The target is a putative NTP binding protein with a STAS domain, from Gammaproteobacteria.

Target sequence: MSGLNIIDKGAGHYLVEGDLTFATIDKQTVKSLSFLTAYKEITLDLGQVRNTDSAGLALMIEWIKYCRAKRTLLRFSNVPKQLLSMARLSGFDQDAHFAVHLG

Starting nanobody binder, numbered sequentially along the chain: QVQLQESGGGLVQAGGSLRLSCAASGYTSSIEVMGWYRQAPGKEREFVAAIFRSGIPRYADSVKGRFTISRDNAKNTVYLQMNSLKPEDTAVYYCAALSLGDDDKEYWGQGTQVTVSS

Predicted structure:
């Protein structure tokens, strides 16, 4: 069973739930980006993400890059402590291109 | 628990090179990120470079093109190759690691001094 779901809650709000890891992120997950252009403003709520690793952070970065290219306003909410720690320890929290999306 | 031991620091002339090592021991299987920070006297500790378990590196803008981070999985060791050193690179360099699977546990080494003279 896939342990990762992205649920459209309406009005540009999506709930990400399950694991955001190497085990749950596959080629299709990385390529399925069209939902990020369904609204002009998108909030990805990560409050139901249970486990994450560096694959999760990499996917968030890809989502940010895609939304910038498509001029979608992207925000993350309820970012898990694990992702914040990885971002901080790897210097992403000081990179202006990415830090504005984590708030 | 994880222990981190830095080595390779020292005194070098501007334009020279040094290679720092950080050996991880203990329960290392859940380490997701390892990296280097530095702190000069009177300044805040700043990010230098990090490498993810996947092998993907990240660098601070101030060191891109001069520093290279790499890892040896068999030895649980991360290296920082520092080329074209400048006096501004003078600092204590700290190795850090983030272990996942438990609460976010950060581990830090004791630091190694790098001094770049003109």
């Amino acid at each position: 069973m896939s342990g990762l779901n992205i649920i459209d809650k309406g009005a540009g709000h999506y709930l990400v739930e399950g694991d955001l890891t190497f085990a749950t992120i596959d080629k299709q997950t990385v390529k399925s980006l069209s939902f990020l252009t369904a609204y002009k403003e998108i909030t990805l709520d990560l409050g139901q993400v249970r486990n994450t690793d560096s694959a999760g952070l990499a996917l968030m970065i890809e989502w940010i890059k895609y939304c910038r290219a498509k001029r979608t306003l992207l925000r993350f909410s309820n970012v898990p402590k694990q992702l914040l720690s990885m971002a901080r320890l790897s210097g992403f929290d000081q990179d202006a291109h990415f830090a504005v999306h984590l708030g | 628990q994880v222990q981190l031991q830095e080595s390779g620091g020292g005194l070098v002339q501007a334009g020279g090179s040094l290679r720092l090592s950080c050996a991880a021991s203990g329960y290392t299987s859940s380490i997701e990120v390892m990296g280097w920070y530095r702190q000069a006297p009177g300044k805040e500790r700043e990010f230098v470079a990090a490498i993810f378990r996947s092998g993907i590196p990240r660098y601070a803008d101030s060191v891109k093109g001069r520093f290279t981070i790499s890892r040896d999985n068999a030895k649980n060791t991360v290296y920082l190759q520092m080329n074209s050193l400048k006096p501004e690179d003078t600092a204590v360099y700290y190795c850090a690691a983030l272990s996942l699977g438990d609460d976010d546990k950060e581990y830090w080494g004791q630091g190694t001094q790098v001094t770049v003279s003109s």

All structures and outcomes here are predictions, and none comes from a measurement.

## Mutant 1: L98Q

Binder L98 in CDR3 rests against the target's helical residues S85 and M86. What does L98Q do?

Result: Predicted affinity decreases, so the starting design remains the baseline, the best design so far. The mutant has no reliable pose, but a polar amide probably suits the greasy target M86 less well than leucine does.

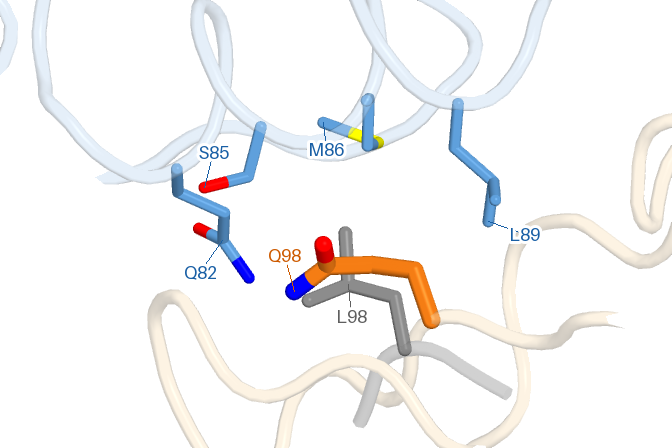
L98Q near target Q82, S85, M86 and L89, with the old side chain gray, the new one orange and target residues blue. Only one of the repeated predictions is pictured each time, with dashes for its possible hydrogen bonds; the text follows the consensus of the predictions, so the two can differ.

## Mutant 2: L100Y and D104R

In the binder's CDR3, L100 touches target Q82 and M86, while D104 touches target K81. How do L100Y and D104R fare together?

Result: The calculation strongly disfavors the pair and cannot place the binder with confidence. Tyrosine may be too bulky, or arginine may repel target K81; their effects cannot be separated.

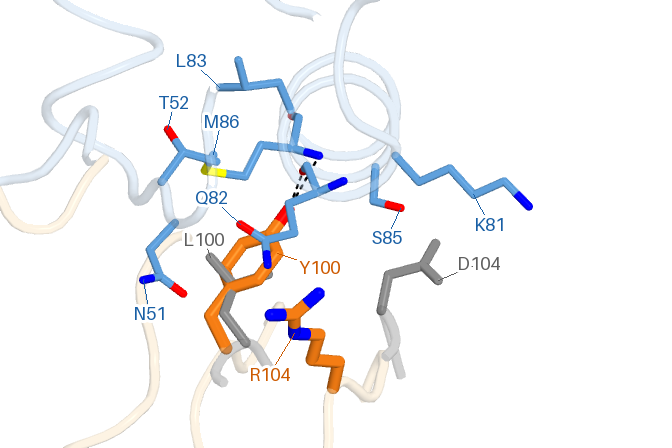
L100Y and D104R near target K81, Q82, S85 and M86.

## Mutant 3: E32Y

Binder E32 in CDR1 hydrogen-bonds to the backbone and side chain of target S54, and lies against target D53, which shares its negative charge. What follows from E32Y?

Result: This mutant is expected to be a much weaker binder, and its pose is uncertain. Tyrosine removes the like charge, but its large ring probably cannot reproduce the hydrogen bonds.

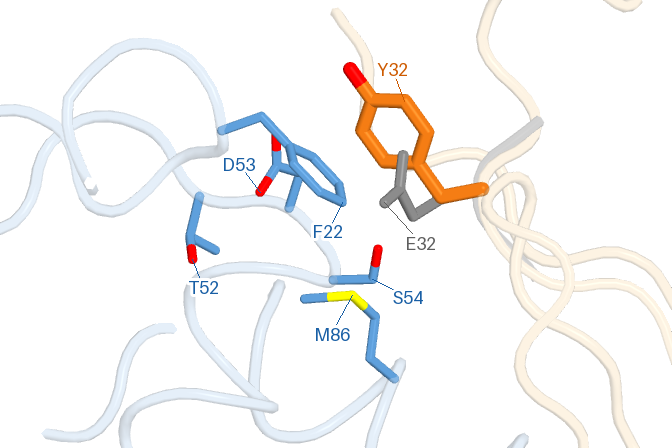
E32Y laid onto the baseline pose, near target F22, D53, S54 and M86.

## Mutant 4: R53Q and R58K

In the binder's CDR2, R53 has no lasting target contact and R58 leans on target F92. What is the effect of R53Q with R58K?

Result: Predicted affinity is about the same, and neither substitution is kept. Binder Q53 also lacks a steady partner, while K58 retains target F92 and adds a salt bridge to target D95. Binder W108 also meets target L89. The added contacts do not explain the unchanged outcome.

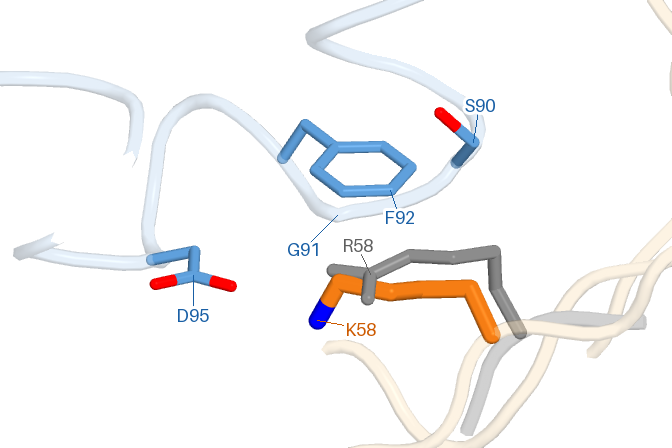
R58K beside target S90, G91, F92 and D95.

## Mutant 5: L100Q

Binder L100 sits against target Q82 and M86. How does L100Q compare with the baseline?

Result: It is disfavored by the calculation, with no dependable structure to inspect. Glutamine is close to leucine in size, which suggests that this site values a nonpolar surface.

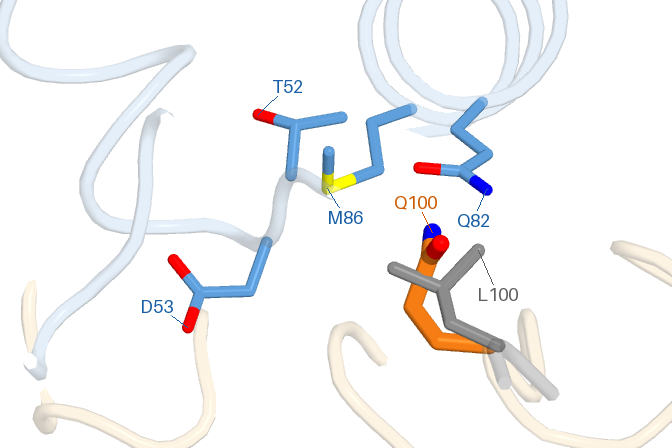
L100Q near target T52, D53, Q82 and M86.

## Mutant 6: E106D

Binder E106 in CDR3 forms a salt bridge with target R88. What happens when E106D shortens the side chain?

Result: Predicted affinity is essentially unchanged, and the baseline keeps E106. Binder D106 still pairs with target R88, and binder V33 gains contact with target M86. The flexible arginine can probably reach either acid.

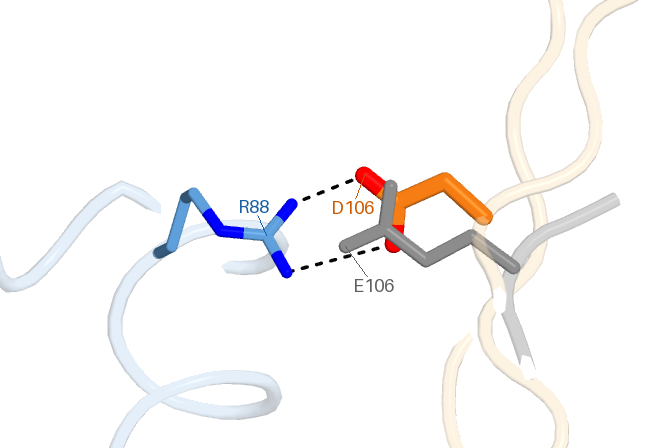
E106D beside target R88.

## Mutant 7: E32T and A97G

Binder E32 hydrogen-bonds to target S54, while binder A97 in CDR3 only grazes target L89. What do E32T and A97G do together?

Result: Predicted affinity decreases sharply, and no clear binding mode emerges. Threonine may be too short to reach target S54, and glycine may loosen CDR3. Either could account for the loss.

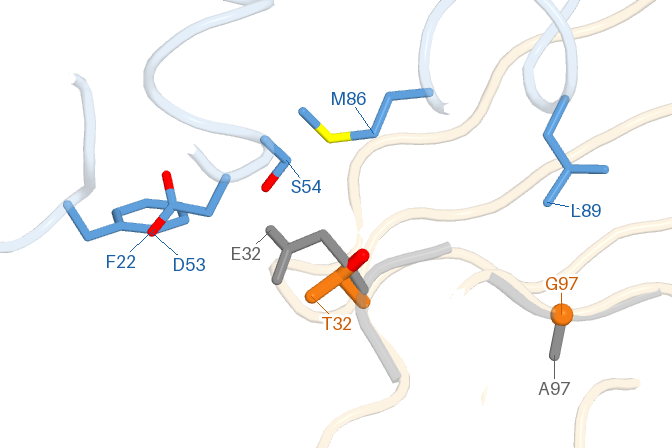
E32T and A97G laid onto the baseline pose, near target D53, S54, M86 and L89.

## Mutant 8: E32N and A50L

Binder E32 contacts target D53 and S54, and binder A50 in CDR2 fits against target S90. How does E32N with A50L fare?

Result: A much weaker binder is expected, and its placement is unresolved. Asparagine can form hydrogen bonds but has less reach than glutamate, while leucine may overfill the space beside target S90.

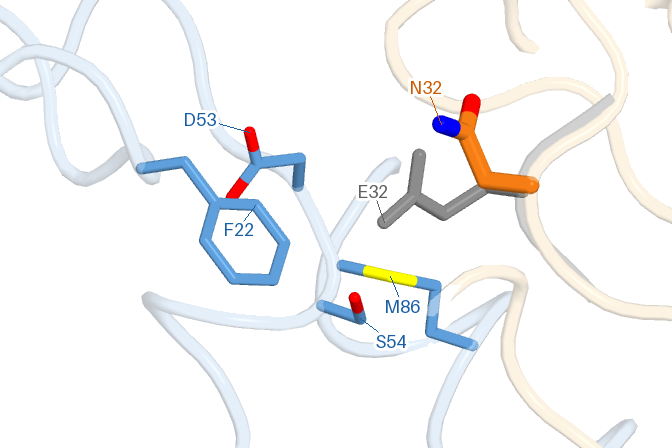
E32N laid onto the baseline pose, near target F22, D53, S54 and M86.

## Mutant 9: L100D

What happens when L100D puts an acid where the binder's leucine meets target Q82 and M86?

Result: The substitution is strongly disfavored by the calculation, which yields no trustworthy pose. Aspartate probably gives up nonpolar packing, as glutamine may have done, and adds the cost of partly burying a charge.

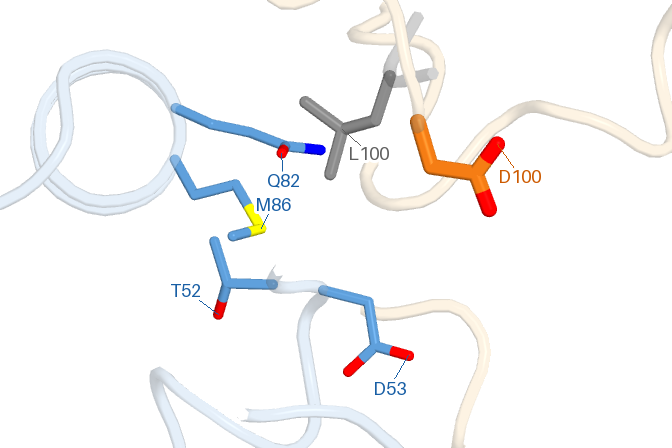
L100D near target T52, D53, Q82 and M86.

## Mutant 10: L100Y and D104N

Binder L100 contacts target Q82 and M86, and binder D104 lies against target K81. What comes of pairing L100Y with D104N?

Result: Predicted affinity decreases greatly, and the contacts cannot be assigned. Both mutants containing L100Y fare poorly whether binder position 104 is positive or neutral. That casts suspicion on tyrosine's bulk, though both also lose the aspartate.

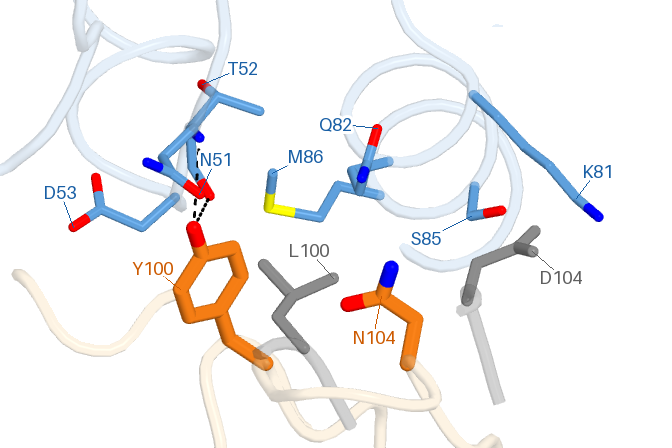
L100Y and D104N near target K81, Q82, S85 and M86.

## Mutant 11: F52S and R58Y

In CDR2, binder F52 covers target S54, L57 and S90, while binder R58 touches target F92. What do F52S and R58Y do?

Result: The calculation heavily disfavors this mutant and settles on no convincing pose. Serine probably leaves the hydrophobic target L57 poorly covered, although the rigid tyrosine could also be at fault.

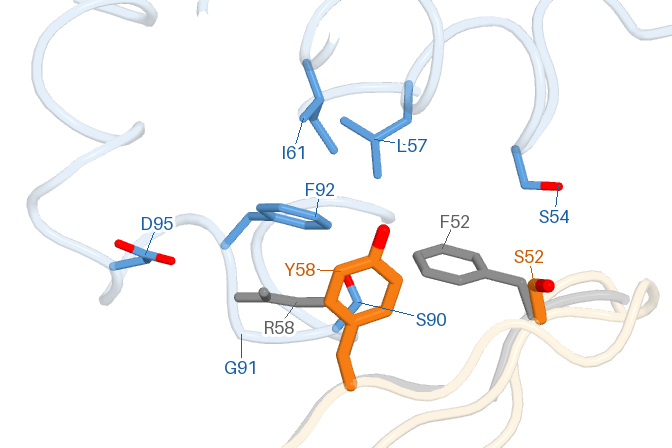
F52S and R58Y laid onto the baseline pose, near target S54, L57, S90, F92 and D95.

## Mutant 12: F52L and S54V

Binder F52 contacts target S54, L57 and S90, and the binder's own S54, also in CDR2, just brushes target F22. How does F52L with S54V fare?

Result: Predicted affinity increases greatly, and this mutant becomes the baseline. Binder L52 keeps contact with target S54 and L57. Binder V54 nestles against target S54 and A55 and makes a backbone hydrogen bond to that serine. Elsewhere, binder V33 gains target M86 and S90, and binder R58 gains target F98. The two aliphatic side chains may seat CDR2 more snugly on the helix, but neither can be credited alone.

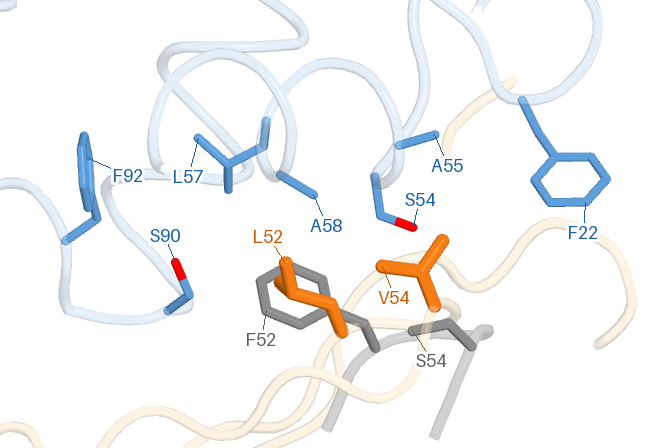
F52L and S54V near target F22, S54, A55, L57 and S90.

## Mutant 13: E32V and G101R

Binder E32 still hydrogen-bonds to target S54, and binder G101 in CDR3 scarcely reaches target Q82. What is the effect of E32V with G101R?

Result: The mutant is expected to be a far weaker binder. Its V32 touches target M86 but makes neither hydrogen bond, and its R101 finds no stable partner. Binder V33, D104 and W108 lose their respective contacts with target S90, Q82 and L89. Losing the polar anchor may shift the interface, though arginine could contribute.

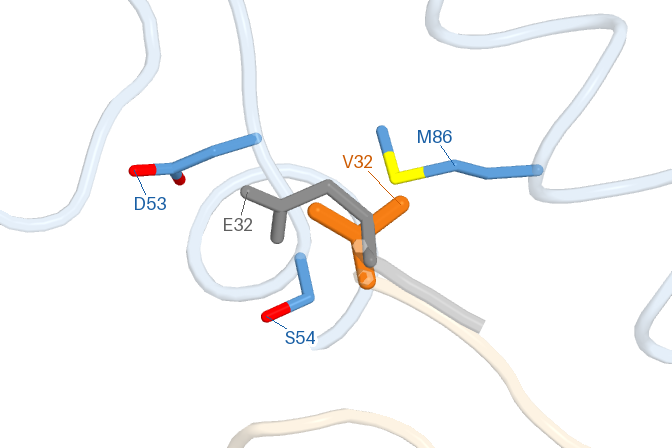
E32V near target D53, S54 and M86.

## Mutant 14: E32Q and D104I

Binder E32 bonds to target S54 beside the acidic target D53, and binder D104 now hydrogen-bonds to target Q82. What do E32Q and D104I bring?

Result: The pair is favored by the calculation, and both substitutions enter the baseline. Binder Q32 preserves the hydrogen bonds and touches target D53 and M86 without a like charge. Binder I104 trades the hydrogen bond for packing against target K81 and Q82. Relief of repulsion, added nonpolar contact or both may be responsible.

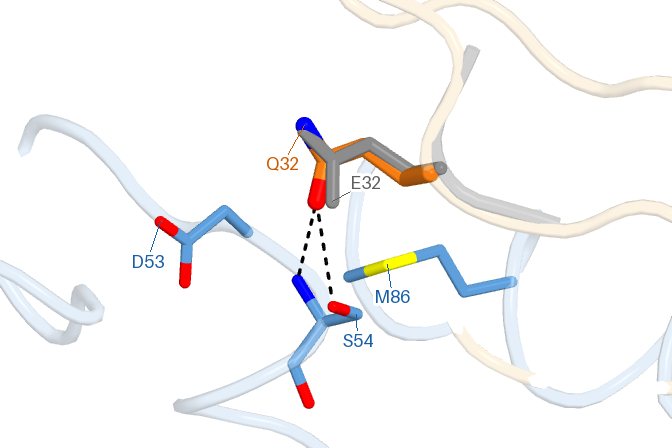
E32Q near target D53, S54 and M86.

## Mutant 15: V33Y

Binder V33 in CDR1 is tucked against target M86 and L89. How does V33Y compare?

Result: Predicted affinity decreases steeply, and the complex cannot be modelled with confidence. This hydrophobic spot probably has room for a compact valine but not for an aromatic ring.

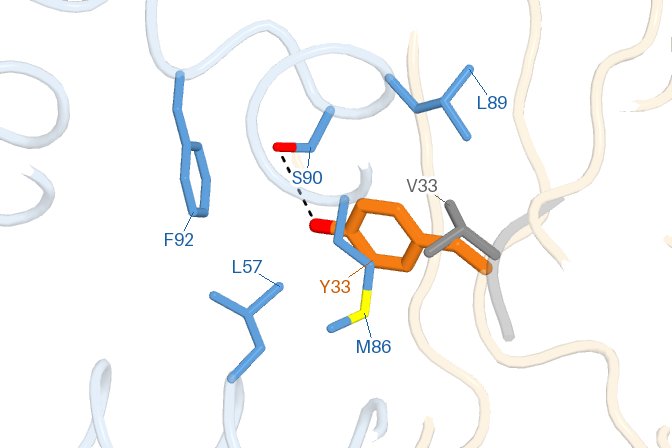
V33Y near target L57, M86, L89, S90 and F92.

## Mutant 16: L98I and I104N

Binder L98 meets target S85 and M86, and binder I104 meets target K81 and Q82. What happens with L98I and I104N?

Result: A weaker binder is expected, so the baseline stands. Binder I98 keeps leucine's partners and adds target L89, while binder N104 exchanges its packing for a hydrogen bond to target S85. Binder L100 gains target D53, but binder V54 loses its backbone bond to target S54, and binder R58 loses a salt bridge to target D95. The CDR3 changes may tilt the binder at the expense of CDR2.

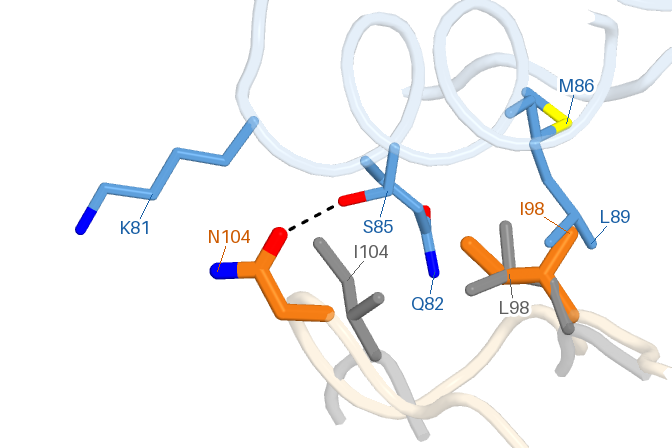
L98I and I104N near target K81, Q82, S85, M86 and L89.

## Mutant 17: R58K

In the current baseline, binder R58 touches target F92 and forms a salt bridge with target D95. What does R58K do alone?

Result: Predicted affinity increases, and K58 joins the baseline. Lysine keeps both interactions and adds target G91, while binder V33 regains target S90. Its slimmer tip may fit this target segment better. The same substitution gives no net gain in mutant 4, so its value may depend on the surrounding residues, or R53Q may mask it there.

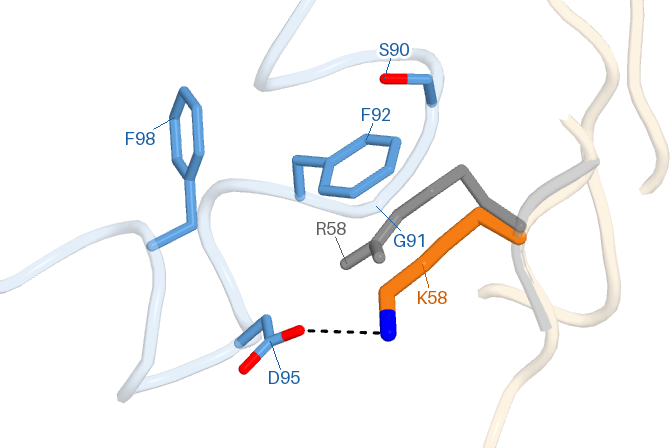
R58K beside target S90, G91, F92, D95 and F98.

## Mutant 18: Q32E and E106D

Binder Q32 touches target D53 and hydrogen-bonds to target S54, while binder E106 pairs with target R88 and touches target L89. How do Q32E and E106D fare?

Result: The calculation shows no clear preference, and the baseline is retained. Binder E32 keeps the hydrogen bonds but restores the like charge, and binder D106 keeps only the salt bridge. Binder L52 gains target S54, and binder L98 gains target L89. This suggests that reach and hydrogen bonding matter more than charge at binder position 32.

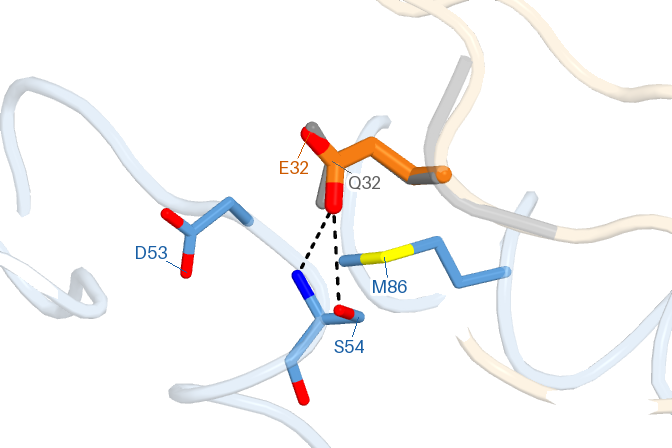
Q32E near target D53, S54 and M86.

## Mutant 19: A50H and I104T

Binder A50 abuts target S90, and binder I104 lies along target K81, Q82 and S85. What follows from A50H with I104T?

Result: The pair is strongly disfavored by the calculation, leaving the pose in doubt. Histidine may crowd target S90, as leucine may in mutant 8, and threonine offers less nonpolar surface than isoleucine. Neither effect is isolated.

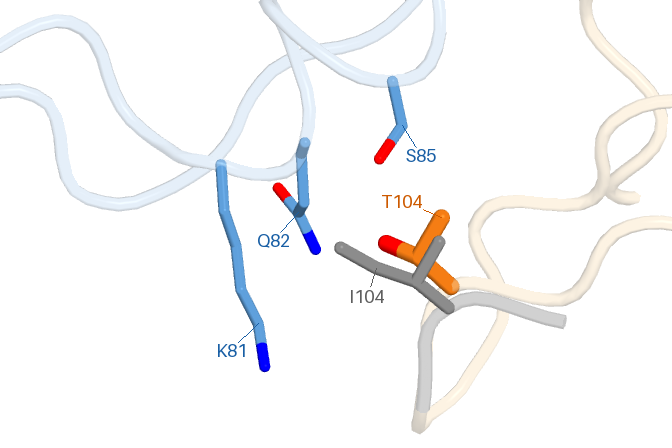
I104T near target K81, Q82 and S85.

## What does this target want from a binder?

The best design is mutant 17, which carries E32Q, F52L, S54V, R58K and D104I. It has a confidently modelled interface and is expected to be a much stronger binder than the starting design.

Final sequence: QVQLQESGGGLVQAGGSLRLSCAASGYTSSIQVMGWYRQAPGKEREFVAAILRVGIPKYADSVKGRFTISRDNAKNTVYLQMNSLKPEDTAVYYCAALSLGDDIKEYWGQGTQVTVSS

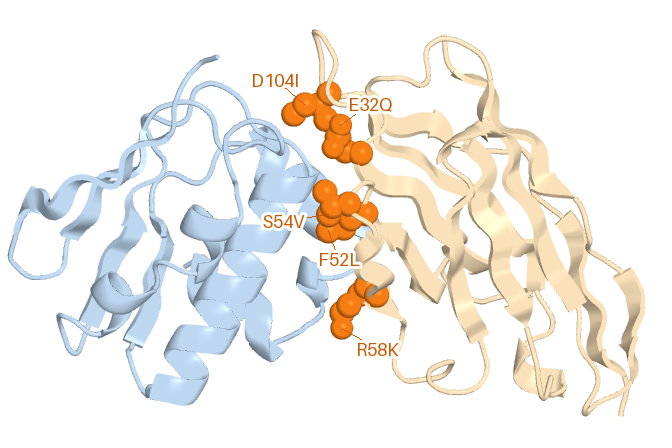
The final complex, with the target pale blue, the binder pale orange and side chains that differ from the start as orange spheres.

The predictions favor aliphatic side chains along the target helix from K81 to S90: binder V33, A50, L98, L100 and probably I104. Binder framework residues Y37, F47 and W108 add contacts around target R88 to G91, although no mutant tests them.

Around target D53 to L57, they favor glutamine or glutamate at binder position 32, able to hydrogen-bond to target S54, together with the binder pair L52 and V54. Complementary charges complete the modelled interface, with binder K58 facing target D95 and either acid at binder position 106 facing target R88.

The calculation argues against glutamine at binder position 98, glutamine or aspartate at 100, and tyrosine at 32 or 33. On the less certain evidence of paired substitutions, it also discourages shorter side chains at binder position 32, larger ones at 50, serine at 52 and tyrosine at 100.